# Minibinder variants against a Parcubacteria OB domain-containing protein

A loop tyrosine, flanked by an asparagine and a lysine, was the most distinctive residue of the binding site on the target, an OB domain-containing protein from the Parcubacteria group. The rest of the site mixed aromatic rings with small polar and charged side chains.

Target sequence, possibly one domain of the protein: MKHIGETASVRGVLVDAYTSASGTVFLDFCKNYKTCPFSGVIFADDAEQFGDLSRYAGTSITLTGKIVSYEGRAEIVLSSPSQLSQ

Starting design, a 68-residue minibinder: SREARKAFQRAADYVDHRVHQDGFTAAEKDELRRFIEALMRIVEENPERMEEHREQLKELLARLDALN

The predicted pose of the binder on its target:
């Protein structure tokens, strides 16, 4: 359910919470990039607000926010913990 | 800082994320390598402002090459 430019809620089982070298966190719902067309993204400046996101691994979560496209993949950028619910 | 720096950081994080994932064909791997190398050239042309990214990009190239 991805509508570029629209605010939406996307629900799935969190497979991985990966932190880049710069501190950006990627929330992924599958392991293979070809089958994973969507990610949650938390930029480093906002990541500390969320605490340890690996605690959600293996659980179903809902991400709410504007769906944007980056390099052919859909993303919801999270800037507040209110955008993430179980 | 400047919009150009934010765009560069986003591109570096994109590559970091992509290299973390699996499932590349040889052609996709080559395309990603060229993208990383393009980012490396930007760092080399702007060492005083972009040097912090050099180690990240070098590590990403090494990780990409290990995905055989």
């Amino acid at each position: 359910m991805k509508h570029i430019g629209e605010t939406a809620s996307v629900r799935g089982v969190l497979v991985d919470a990966y932190t880049s070298a710069s501190g950006t966190v990627f929330l992924d719902f599958c392991k293979n990039y070809k089958t994973c067309p969507f990610s949650g993204v938390i930029f480093a400046d906002d990541a500390e607000q969320f605490g340890d996101l690996s605690r959600y691994a293996g659980t179903s979560i809902t991400l709410t926010g504007k769906i944007v496209s980056y390099e052919g993949r859909a993303e919801i950028v999270l800037s507040s913990p209110s955008q993430l619910s179980q | 800082s400047r919009e150009a720096r934010k765009a560069f950081q986003r591109a570096a994080d994109y590559v970091d994320h992509r290299v973390h994932q699996d499932g590349f064909t040889a052609a996709e791997k080559d395309e990603l390598r060229r993208f990383i190398e393009a980012l490396m050239r930007i760092v080399e042309e702007n060492p005083e402002r972009m040097e912090e990214h050099r180690e990240q990009l070098k590590e990403l190239l090494a990780r990409l090459d290990a995905l055989n």

Every effect reported here, like every structure, came from prediction rather than measurement. A script chose the replacements, and each variant was built on and compared with the best design so far, called the incumbent. In the starting design, helix 1 lay across the target's strands, the following loop and helix 2 met the loop tyrosine, Y33, and helix 3 reached target Y18 and A21. Residues belong to the binder unless marked as the target's.

## 1. H17->M, D22->E, G23->Y

H17, in helix 1, rested against target F26 and D28 and hydrogen-bonded to the latter. In the loop, D22 made a backbone hydrogen bond with target Y33, and G23 grazed target N32, Y33 and K34. The three replacements were computed to be unfavorable.

M17 lay against target Y18, F26 and Y33, Y23 met target N32, and E22 had no lasting contact. The hydrogen bonds from positions 17 and 22 disappeared, as did one from R63 to target Y18. The new packing may not have repaid those losses. The starting design remained the incumbent.

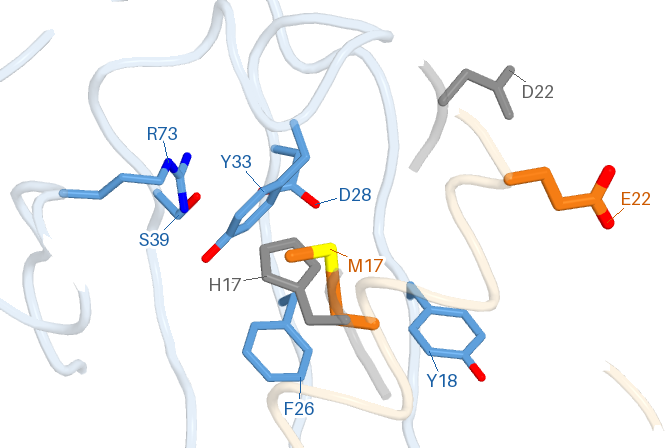
H17->M and D22->E with target Y18, F26, D28, Y33, S39 and R73, showing old side chains in gray, new ones in orange and target residues in blue. The close-ups each come from a single predicted structure, whose polar contacts are dashed; the text counts only contacts that most of the models share.

## 2. F35->Q

F35, in helix 2, had no stable contact with the target. Its replacement left predicted binding about the same. Glutamine found no partner either, which probably explained the tolerance, and it was not retained.

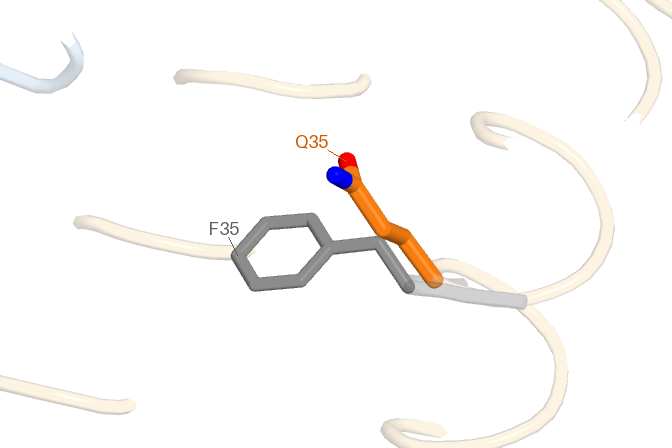
F35->Q, with no target residue near enough to be drawn.

## 3. H20->F

H20, at the end of helix 1, hydrogen-bonded to target D16 and leaned on target Y18. The replacement brought a predicted loss.

F20 touched both residues, but a phenyl ring cannot donate a hydrogen bond to a carboxylate, which was the likely cost. The backbone bond between D22 and target Y33 also disappeared. Histidine stayed.

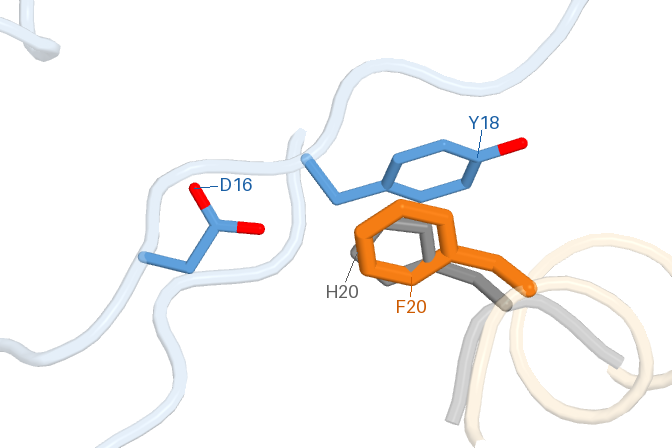
H20->F beside target D16 and Y18.

## 4. R10->E, Q56->R, R63->A

R10, in helix 1, formed a salt bridge with target E75 and lay against target F43 and Y70. In helix 3, Q56 touched target A21 and R63 hydrogen-bonded to target Y18. This combination was predicted to impair binding severely.

The variant could not be placed reliably on the target, so its contacts were unknown. Glutamate facing target E75 would turn attraction into repulsion, but the helix 3 replacements may have contributed too. All three were discarded.

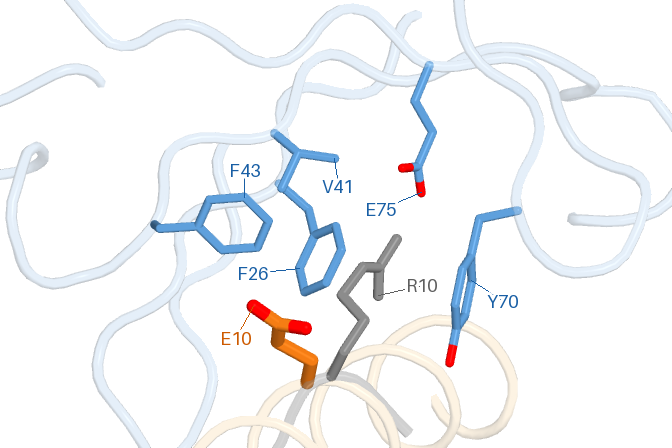
R10->E laid onto the earlier design's pose, with target F26, V41, F43, Y70 and E75.

## 5. A12->M

A12 sat in helix 1 without a persistent target contact. Methionine here was computed to be favorable, and the variant became the incumbent.

The contacts did not explain the gain. M12 made none, and the hydrogen bonds from Q9 to target S22 and from R63 to target Y18 dropped out. Better packing within the binder was one untested possibility.

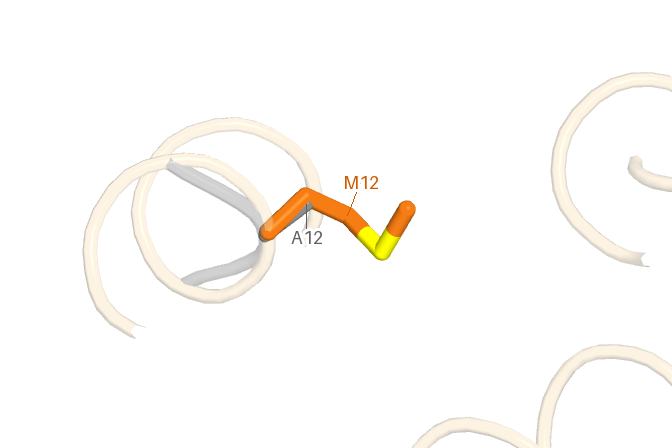
A12->M, with no target residue within drawing range.

## 6. Q9->T

In the new incumbent, Q9 of helix 1 only brushed target S22. Predicted binding was essentially unchanged by threonine. T9 brushed the same serine, suggesting that a shorter polar side chain sufficed at this marginal contact. The incumbent kept Q9.

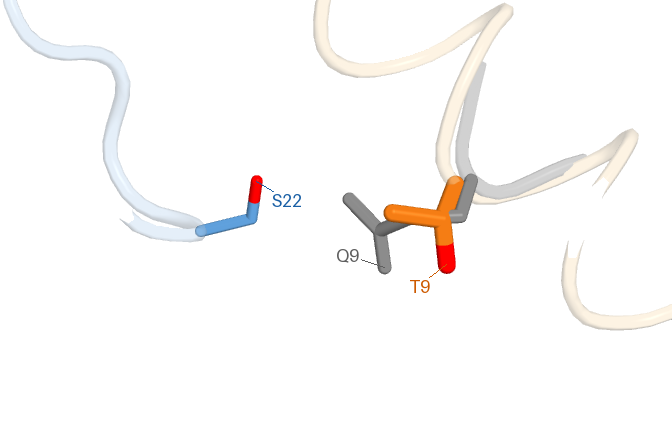
Q9->T next to target S22.

## 7. R18->Y

R18, in helix 1, lay against target Y33. The replacement was predicted to impair binding.

The new tyrosine instead met target R73, through packing and a hydrogen bond, while Q21 gained a hydrogen bond to the backbone of target Y33. Giving up direct packing on that loop tyrosine may have outweighed these additions. The variant was dropped.

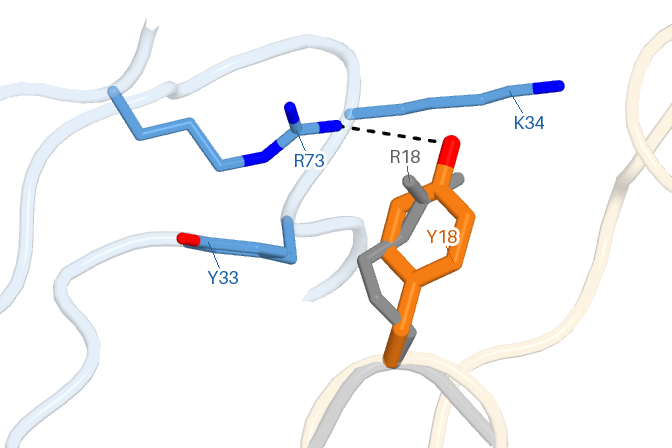
R18->Y among target Y33, K34 and R73.

## 8. R10->I, A11->Y, D13->L

All three positions were in helix 1. R10 engaged target F43, Y70 and E75, and A11 skimmed target Y70. D13 hydrogen-bonded to target S20, S22 and T24 and rested against target T24 and F26. The result was a large predicted loss.

No dependable binding arrangement emerged. Isoleucine cannot form the salt bridge and leucine cannot accept bonds from the target's cluster of hydroxyls, so either was a plausible cause, as was crowding by the tyrosine. None was carried forward.

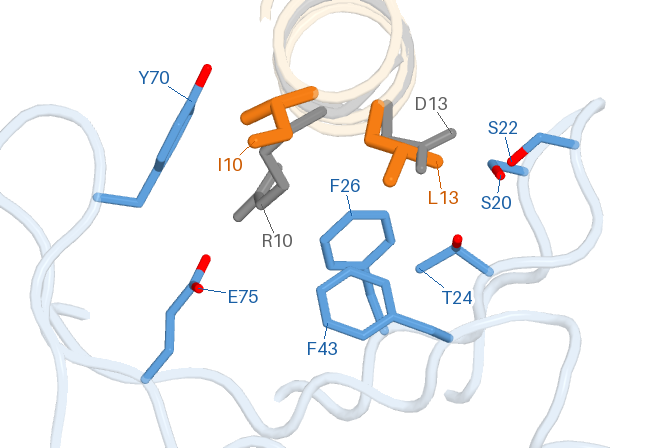
R10->I and D13->L superimposed on the earlier design's pose, with target S20, S22, T24, F26, F43, Y70 and E75.

## 9. R10->S, F35->Q, M50->A

R10 paired with target E75 beside target F43 and Y70. F35 made glancing contact with target E71, and M50, in helix 3, had no regular target partner. Together the replacements were computed to be unfavorable and were set aside.

S10 still touched target Y70 and made a backbone hydrogen bond to it, but no longer reached target F43 or E75. Q35 and A50 changed no contacts. Since F35->Q had been neutral alone, losing the arginine's length and charge was the likeliest reason, though M50->A could have weakened the fold.

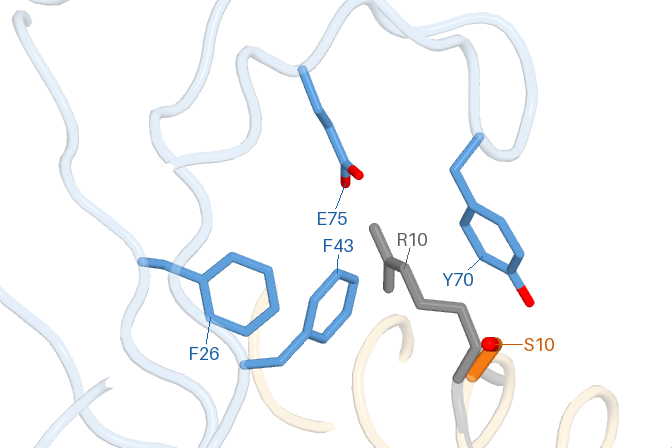
R10->S with target F26, F43, Y70 and E75.

## 10. E59->D

E59, in helix 3, did not engage the target consistently. Shortening it had no appreciable predicted effect. D59 kept the charge and likewise lacked a partner, so the interface presumably changed little. E59 remained.

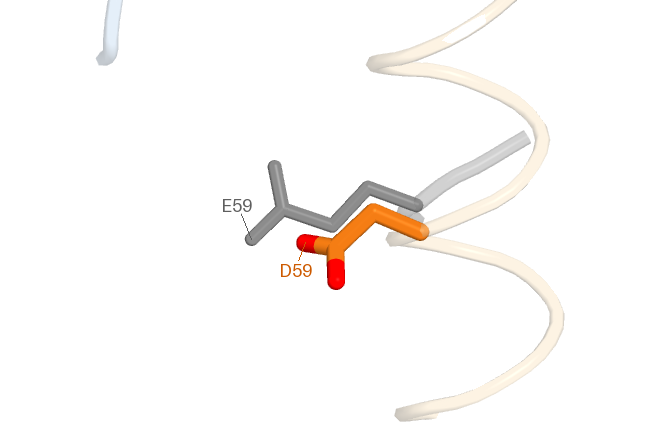
E59->D, with no target residue close enough to show.

## 11. R18->L, A26->P, Q56->I

R18 rested on target Y33, A26 in helix 2 had no lasting target contact, and Q56 just reached target A21. The set was predicted to improve binding, and all three replacements entered the incumbent.

L18 kept the packing on target Y33 and added target R73, while I56 settled against target A21. P26 made no contact. Elsewhere, D22 met target K31 and R63 regained its hydrogen bond to target Y18. Leucine removed a positive charge near the target's arginine, isoleucine offered a nonpolar partner for a methyl group, and proline often suits the start of a helix. Any of these could have helped.

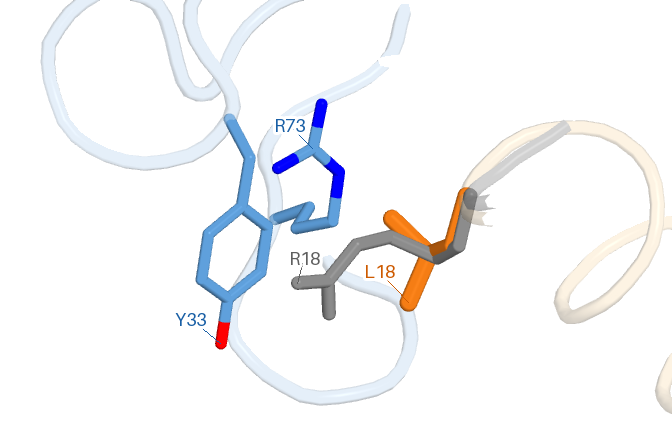
R18->L beside target Y33 and R73.

## 12. Y14->H

Y14, in helix 1, lay against target Y70 and E71. Histidine was computed to be neutral and was not adopted.

H14 kept both contacts, so a smaller ring apparently served as well. L18 lost its contact with target R73, suggesting that this contact was dispensable.

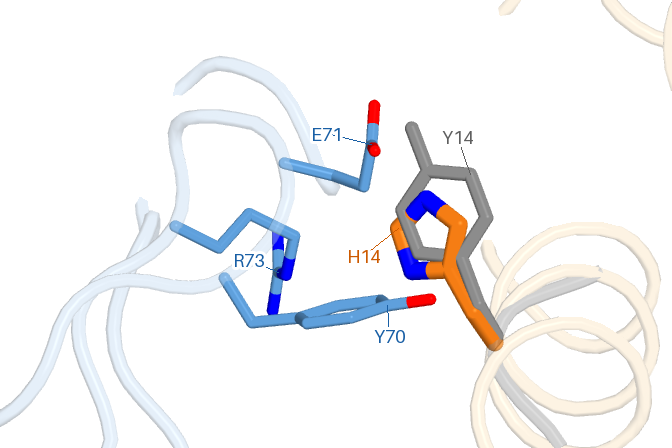
Y14->H with target Y70, E71 and R73.

## 13. L60->I

L60, in helix 3, made no sustained contact with the target. The exchange produced neither a predicted gain nor a loss, and L60 stayed.

I60 had no target partner either. Q21 gained a hydrogen bond to target R73, while H17 lost its packing on target D28 and D22 lost its contacts with target K31. These shifts either canceled or mattered little.

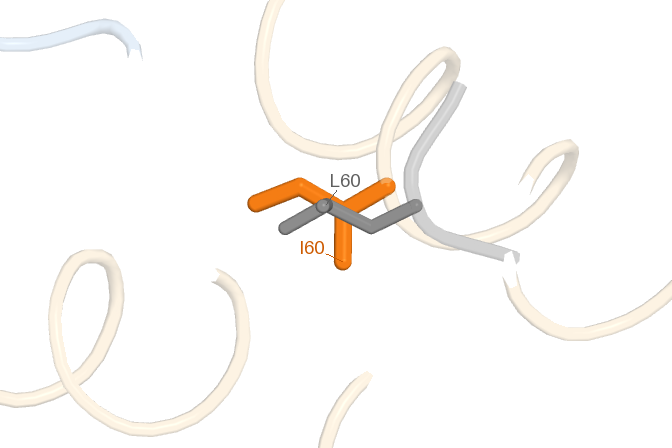
L60->I, with no target residue near enough to appear.

## 14. E31->R

E31, in helix 2, had no stable target partner. Reversing its charge left predicted binding much as before. R31 only grazed target Y33, probably too lightly to matter, and the incumbent stood.

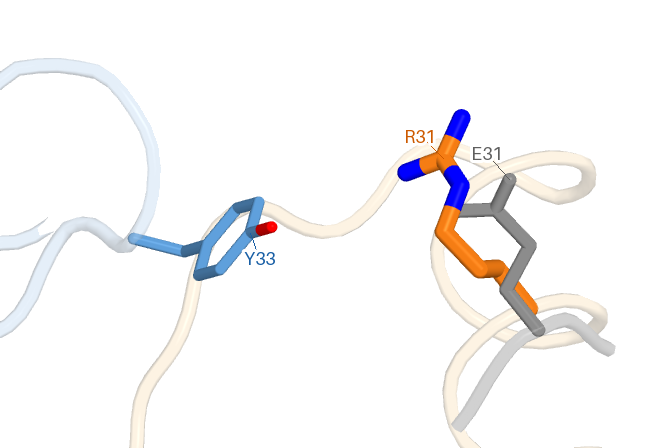
E31->R near target Y33.

## 15. R63->H

R63 reached from helix 3 to hydrogen-bond with target Y18. Histidine was computed to be strongly unfavorable and was rejected.

The shorter H63 lost touch with the target, and contacts along helix 1 rearranged. H20 lost its bond to target D16, H17 shifted its packing from target D28 to Y18 and Y33, and L18 traded target R73 for K34. Variant 5 had gained despite lacking the R63 hydrogen bond, so that bond alone hardly explained the loss. The arginine's length or charge may also have helped hold the neighboring contacts in place.

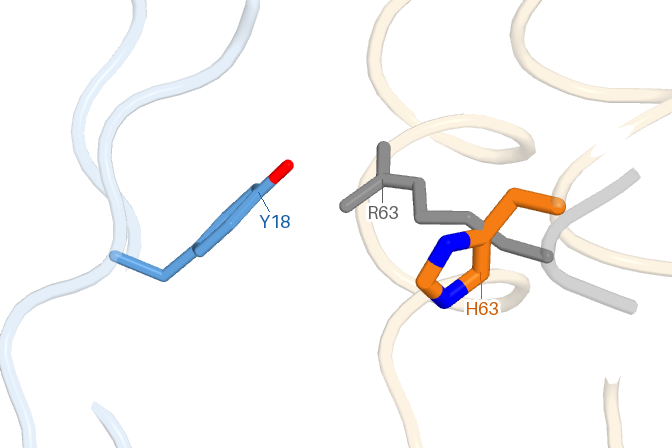
R63->H with target Y18.

## 16. A11->R, Y14->H, L18->R

Along helix 1, A11 skimmed target Y70, Y14 lay against target Y70 and E71, and L18 met target Y33 and R73. The combination gave a predicted loss and was not kept.

R11 made a backbone hydrogen bond to target Y70, and H14 preserved the tyrosine's contacts. R18 retained only target Y33, and D22 lost its packing on target K31. Because Y14->H had been neutral alone, the arginines were the likelier cause. Repulsion between R18 and target R73 would fit variant 11, but neither arginine was tested separately.

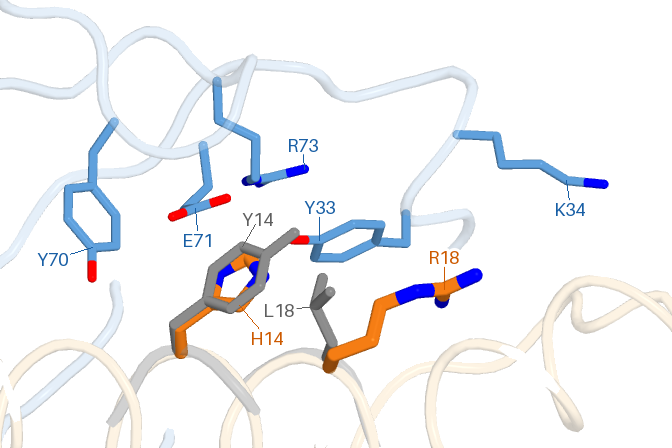
Y14->H and L18->R with target Y33, K34, Y70, E71 and R73.

## 17. I56->T

I56, in helix 3, sat against target A21. Threonine was predicted to impair binding, so isoleucine stayed.

T56 no longer held that contact, probably because it was smaller and more polar. As in variant 15, H20 lost its bond to target D16, H17 moved its packing from target D28 to Y18 and Y33, and L18 left target R73. R10 gained contact with target F26. The resemblance suggested that helix 3 helped to seat helix 1.

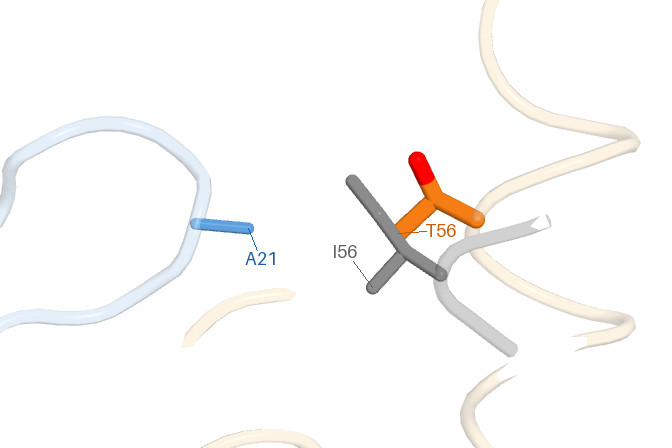
I56->T next to target A21.

## 18. Q9->L, A11->M, F24->Y

Q9 hydrogen-bonded to target S22 in this incumbent, A11 lightly touched target Y70, and F24, in the loop, rested on target Y33. A large predicted loss followed, and the variant was discarded.

L9 had no lasting contact, and M11 still only skimmed target Y70. Y24 left target Y33 and just brushed target K34. E28 also lost its packing on target Y33, and R63 lost its bond to target Y18. The added hydroxyl may have disturbed the packing around the loop tyrosine, although the three effects could not be separated.

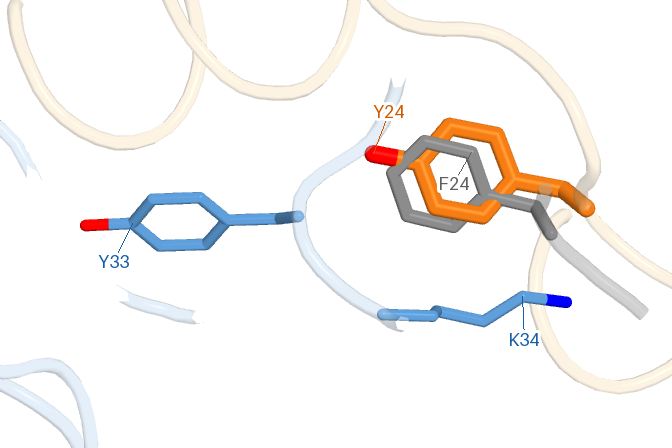
F24->Y with target Y33 and K34.

## The resulting design

Variant 11 was the best design overall, carrying A12->M, R18->L, A26->P and Q56->I. Its predicted binding was far better than that of the starting design, and its interface was modelled with confidence.

Final sequence: SREARKAFQRAMDYVDHLVHQDGFTPAEKDELRRFIEALMRIVEENPERMEEHREILKELLARLDALN

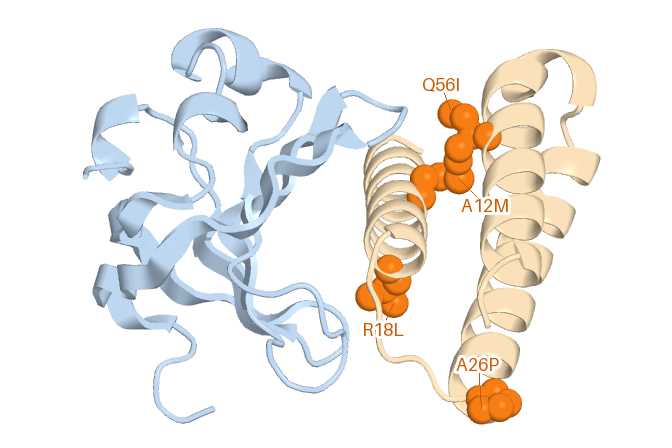
The final complex, with the target in pale blue, the binder in pale orange and side chains that differ from the start as orange spheres.

## What the predictions favored

The predictions favored a helix 1 that matched the target's polar groups while covering its aromatic rings. R10 supplied a long, positive side chain for target E75, F43 and Y70, and D13 a carboxylate for target S20, S22 and T24. H17 bonded to target D28, and H20 to target D16. Of these, only H20 was replaced alone, so the evidence for the others was less direct. D16, which bonded to target Y18 and the backbone of target A21, was never varied. Position 14 accepted tyrosine or histidine.

Around target Y33, the favored arrangement combined nonpolar packing from L18 and F24 with the backbone hydrogen bond from D22. Helix 3 did best with isoleucine at 56 against target A21 and arginine at 63 toward target Y18. Methionine at 12 was favorable without a direct contact, while the contribution of P26 remained unresolved.

The predictions argued against tyrosine at 18, phenylalanine at 20, threonine at 56 and histidine at 63. Combinations that removed R10, D13, H17 or F24 also fared poorly. Single replacements at 9, 31, 35, 59 and 60 made little difference, and new contacts were no assurance of a predicted gain when they came at the expense of existing ones.